Designing a nanobody against a Rhodanobacter LprI family protein

The site on this lysozyme inhibitor LprI family protein mixes greasy and charged chemistry. One helix presents flexible methionines between a glutamate and an arginine, and beside it runs a glycine-rich loop that offers backbone hydrogen bonds. A binder has to cover the nonpolar surface without leaving the neighboring polar groups unsatisfied.

Target sequence: MKGKLLSLLATFLVAPALATTPAPVCDIEMQSNQMERGMCAARLYKQADDYLNQLYKQQVKYEVDAKDLRDAQKAWLEYRDKSCAYEAPQSPPDVQGGSDEAEEKYRCLASYTLERARRLEDYIECQSWNGPCISGRASK

Starting nanobody (VHH, 115 residues): QVQLQESGGGLVQAGGSLRLSCAVSGIIFSIYDMYWYRQAPGKQRELVAIISVEGLTFYADSAKGRFTISRDNTKNTVYLQMDNLKPEDTAVYYCNAKNDVARYWGQGTQVTVSS

All structures are modeled, and every statement about binding is a prediction rather than a measurement. Numbering is sequential along each chain and follows no antibody scheme.

In the starting model, the nanobody's L47, I50, S52 and F58 cover target M35 and M39. Its D33 and E54 pair with target R43, its Y35 and K98 engage target E36, and framework residues around D61 meet the target's Q96–S99 loop. Each mutant is built on and compared with the working design, the best sequence so far.

F58→T, in CDR2, is predicted to weaken binding sharply. The phenylalanine lies against target M35, G38, M39 and A102, whereas the threonine mutant cannot be placed reliably. Glycine and alanine leave room for a broad ring, and a small polar side chain probably leaves that space empty.

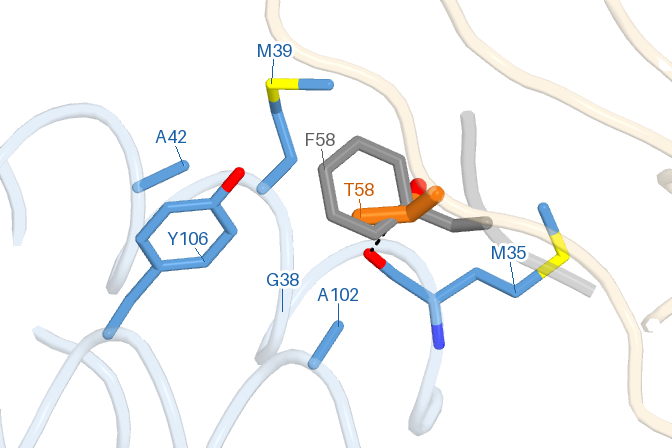
F58→T near target M35, G38, M39, A42, A102 and Y106, with the old side chain in gray, the new one in orange and target residues in blue. Dashes in these pictures mark polar contacts in a single prediction; the discussion ignores those that don't recur across predictions.

I50→V, also in CDR2, underperforms by a wide margin in silico. The isoleucine rests on target M35, E36 and M39. Valine is just one carbon smaller, yet no dependable complex emerges, which suggests that the isoleucine's full reach matters.

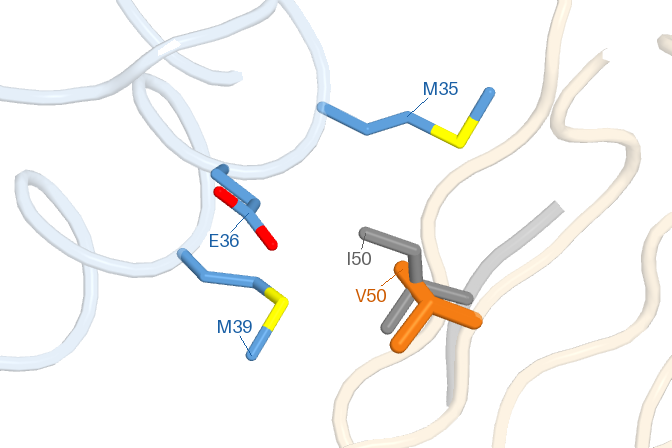
I50→V with target M35, E36 and M39.

With I50→T, predicted binding is much weaker, and the binding mode is uncertain. Threonine has roughly valine's shape, so it likely falls short in the same way while also bringing a hydroxyl up to the target's methionines.

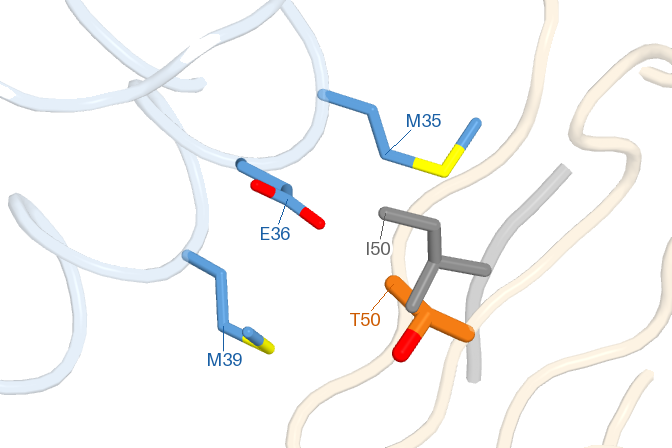
I50→T beside target M35, E36 and M39.

T57→P outperforms the working design in silico. Neither threonine nor proline at this CDR2 position keeps a steady contact with the target, so direct contacts do not explain the gain. Proline restricts the backbone and may help hold the adjacent F58 in place. P57 joins the working design.

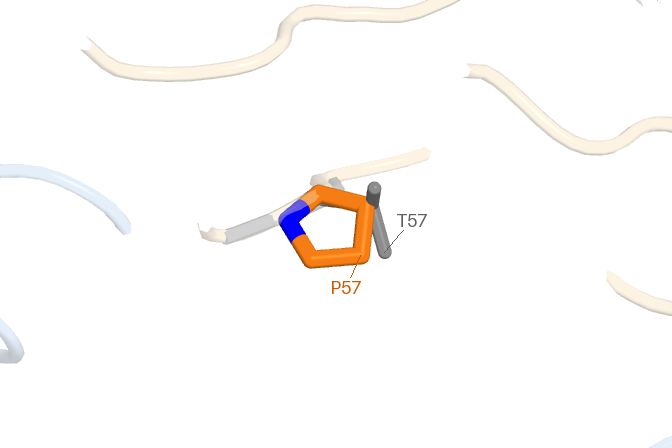
T57→P, with no target residue close enough to be drawn.

F58→I is predicted to weaken binding greatly. The ring's fit against target M35, G38, M39 and A102 gives way to a complex too uncertain to interpret. Isoleucine is hydrophobic but branched and compact, so the site appears to need a particular shape as well as a nonpolar surface.

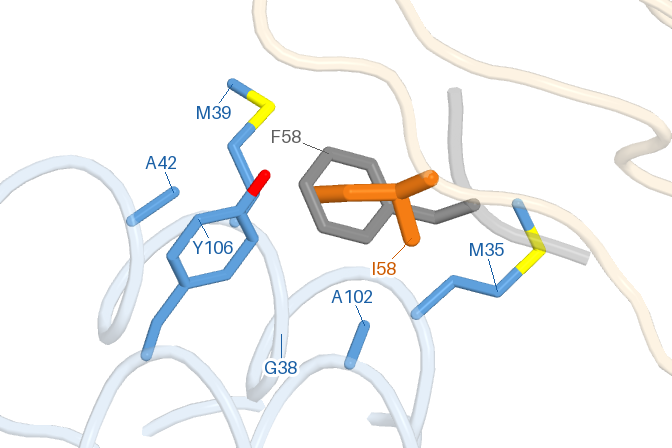
F58→I among target M35, G38, M39, A42, A102 and Y106.

The I50→D mutant underperforms heavily in silico and has no trustworthy docked structure. Aspartate would put a negative charge where isoleucine meets the target's methionines, close to the likewise negative E36. Lost packing, charge burial and repulsion could all contribute.

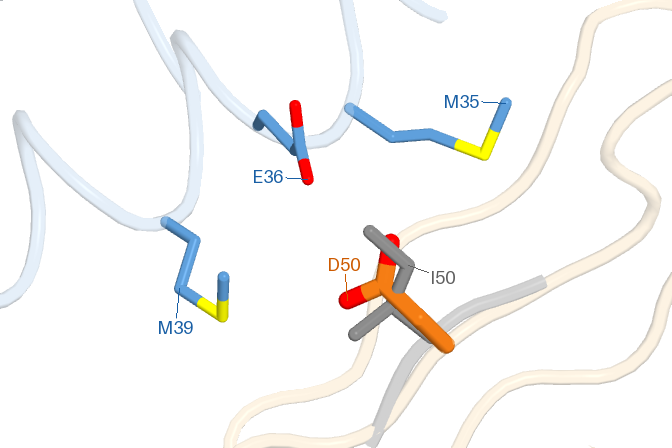
I50→D laid onto the earlier design's pose, with target M35, E36 and M39.

For F58→M, the prediction is a large weakening of binding. Methionine still touches target G38 and M39 and reaches Y106, but gives up M35 and A102. Elsewhere, the nanobody's L56 gains contact with A42 and its D61 with Q96. Its A60, however, leaves M35, and D61 loses its packing and backbone hydrogen bond with G97. A flexible chain seems unable to seat the nanobody as the flat ring does.

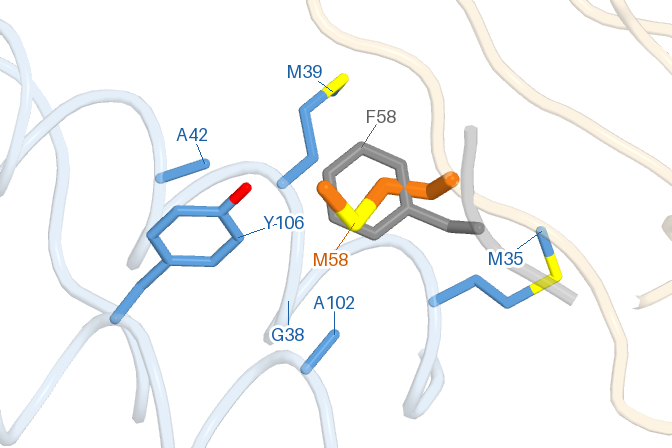
F58→M with target M35, G38, M39, A42, A102 and Y106.

F58→S is expected to weaken binding severely, and the complex has no well-defined arrangement. Serine is polar and far smaller than the ring, so it presumably leaves the target patch around G38 uncovered.

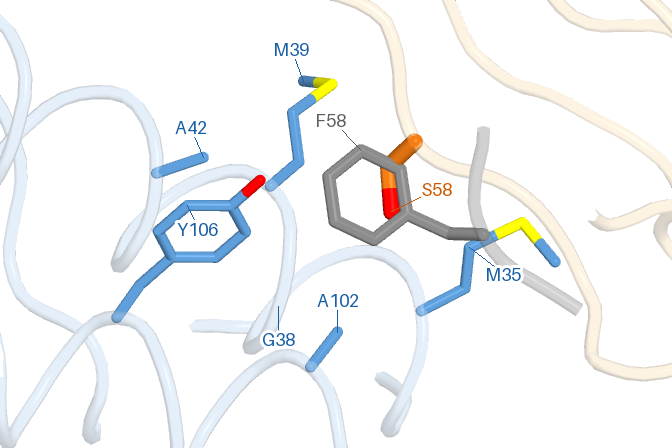
F58→S facing target M35, G38, M39, A42, A102 and Y106.

S52→T, in CDR2, underperforms the working design badly in silico. Both side chains touch target M39. The nanobody's F58 picks up target Y106, while its D61 no longer rests against G97. The added methyl group may nudge the whole interface, although these contacts hardly account for so large an effect.

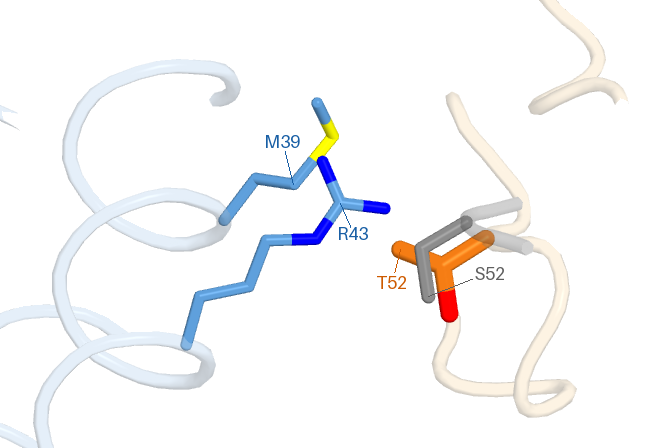
S52→T next to target M39 and R43.

V53→S is predicted to strengthen binding. Valine and serine alike only graze target R43 from this CDR2 position, so no new contact explains the result. A polar side chain may be more comfortable than a greasy one at the charged rim of the site. The working design now carries P57 and S53.

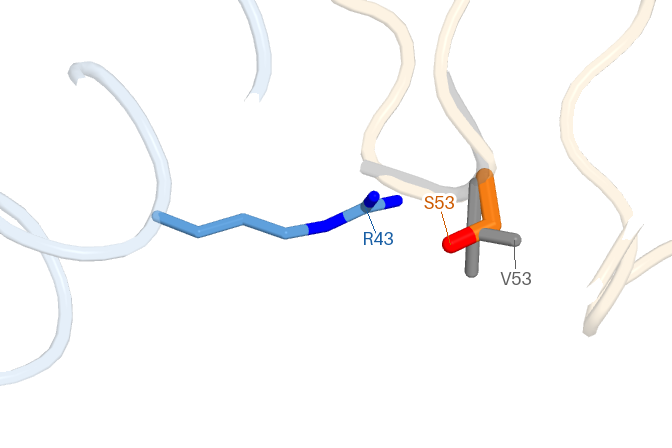
V53→S near target R43.

D33→V, in CDR1, brings a steep predicted weakening of binding. Valine keeps the contact with target M39 but cannot form the aspartate's salt bridge with R43. The nanobody also loses the E54 bridge to R43, the K98 bridge to E36 and the I50 contact with M39. The aspartate therefore seems to anchor a wider network.

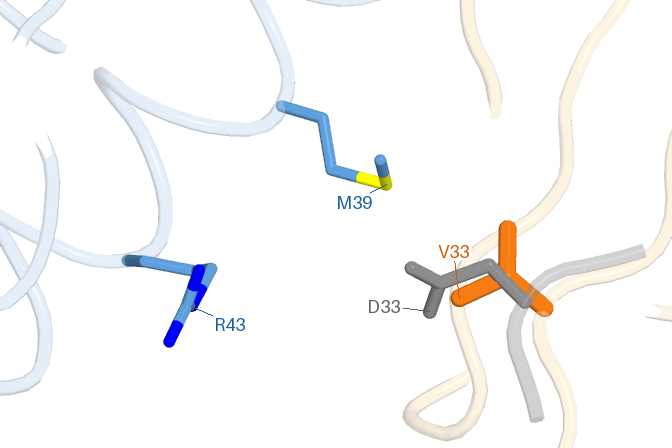
D33→V with target M39 and R43.

In silico, F58→L underperforms by a long way. No reliable placement is found to replace the ring's contacts with target M35, G38, M39 and A102. Leucine branches at the same carbon as phenylalanine but is shorter and not flat, which again points to a need for the ring.

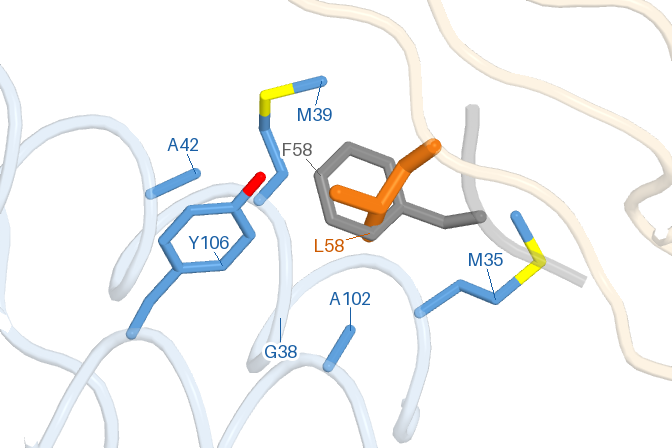
F58→L set against target M35, G38, M39, A42, A102 and Y106.

S53→R leaves predicted binding about the same. Where serine merely brushes target R43, arginine brings a like charge close to it. A long, flexible side chain at the rim can plausibly stay solvated, softening the repulsion. The working design keeps S53.

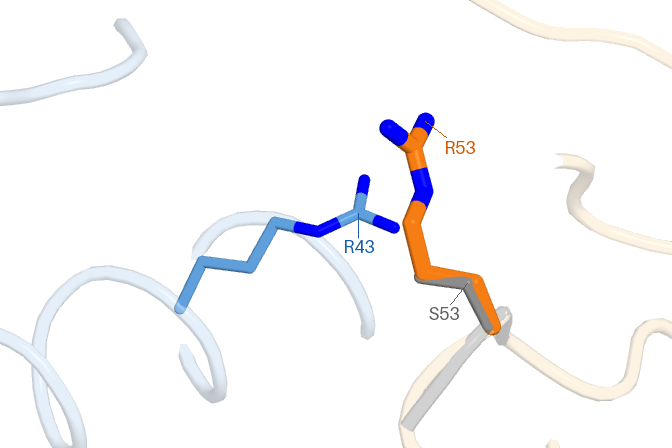
S53→R alongside target R43.

S52→T, now on the background containing S53, is predicted to weaken binding drastically. Threonine retains the contact with target M39, but the nanobody's I50 comes away from E36, and its R66 loses both packing and a hydrogen bond with Q96. The losses differ between backgrounds, yet both fit the idea that this position has little room for a branched side chain.

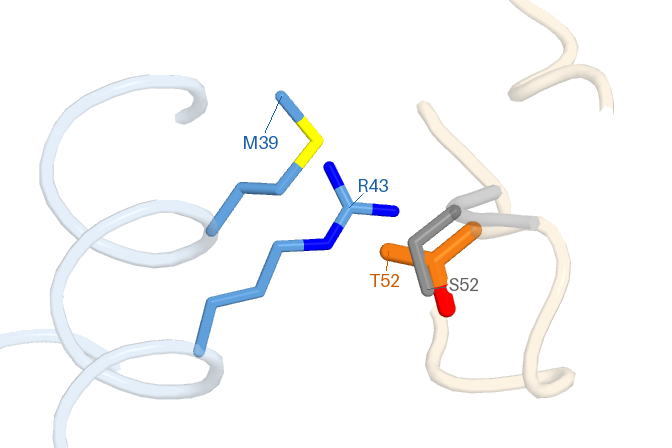
S52→T on the S53 background, with target M39 and R43.

Y35→W, in CDR1, underperforms in silico. Tryptophan still lies against target E36 but does not reproduce the tyrosine's hydrogen bond to it. The nanobody's I50 contact and K98 salt bridge with E36 also disappear, so the bulkier ring probably disturbs the arrangement around this glutamate.

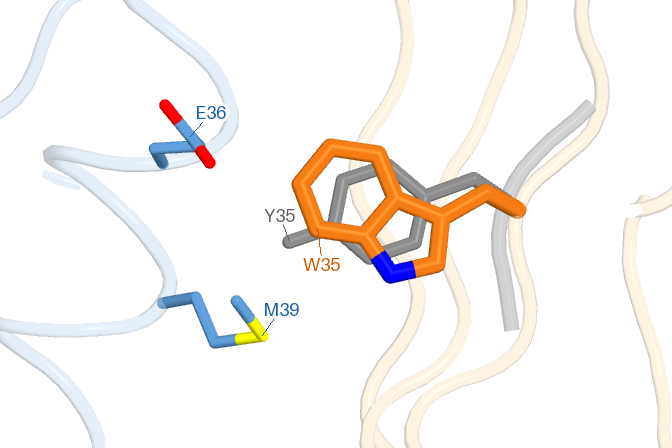
Y35→W with target E36 and M39.

The best design overall is V53→S + T57→P, which outperforms the starting nanobody in silico and has a confidently modeled interface.

Final sequence: QVQLQESGGGLVQAGGSLRLSCAVSGIIFSIYDMYWYRQAPGKQRELVAIISSEGLPFYADSAKGRFTISRDNTKNTVYLQMDNLKPEDTAVYYCNAKNDVARYWGQGTQVTVSS

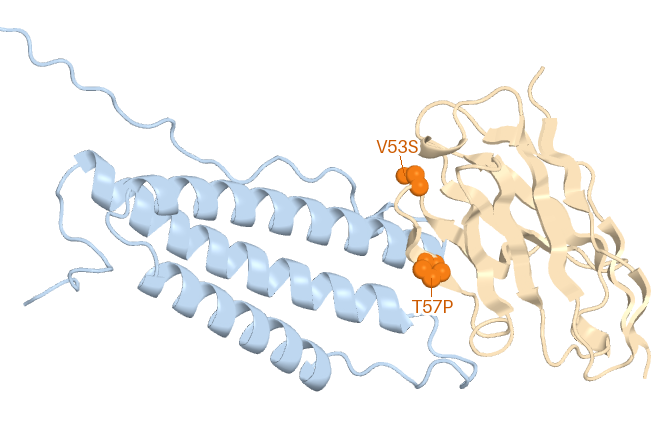
The final complex, with the target in pale blue, the nanobody in pale orange and the side chains that differ from the start as orange spheres.

The predictions favor a closely fitted cover for target M35 and M39. That means an aromatic ring at nanobody position 58, a full-length isoleucine at 50 and a small serine at 52, supported by L47 and A60 on M35. On either side, they favor an acidic residue at 33 to join E54 against target R43, and a hydrogen-bonding tyrosine at 35 to join K98 against target E36. In the final model, nanobody D61 and R66 hydrogen-bond to the target's Q96–S99 loop and K64 pairs with target E101, though no substitution tests these positions.

The changes to avoid are a nonaromatic residue at 58, a smaller or polar one at 50, branching at 52, loss of the charge at 33 and extra bulk at 35. The predicted gains lie just outside the main contacts, with proline at 57 and a polar side chain at 53.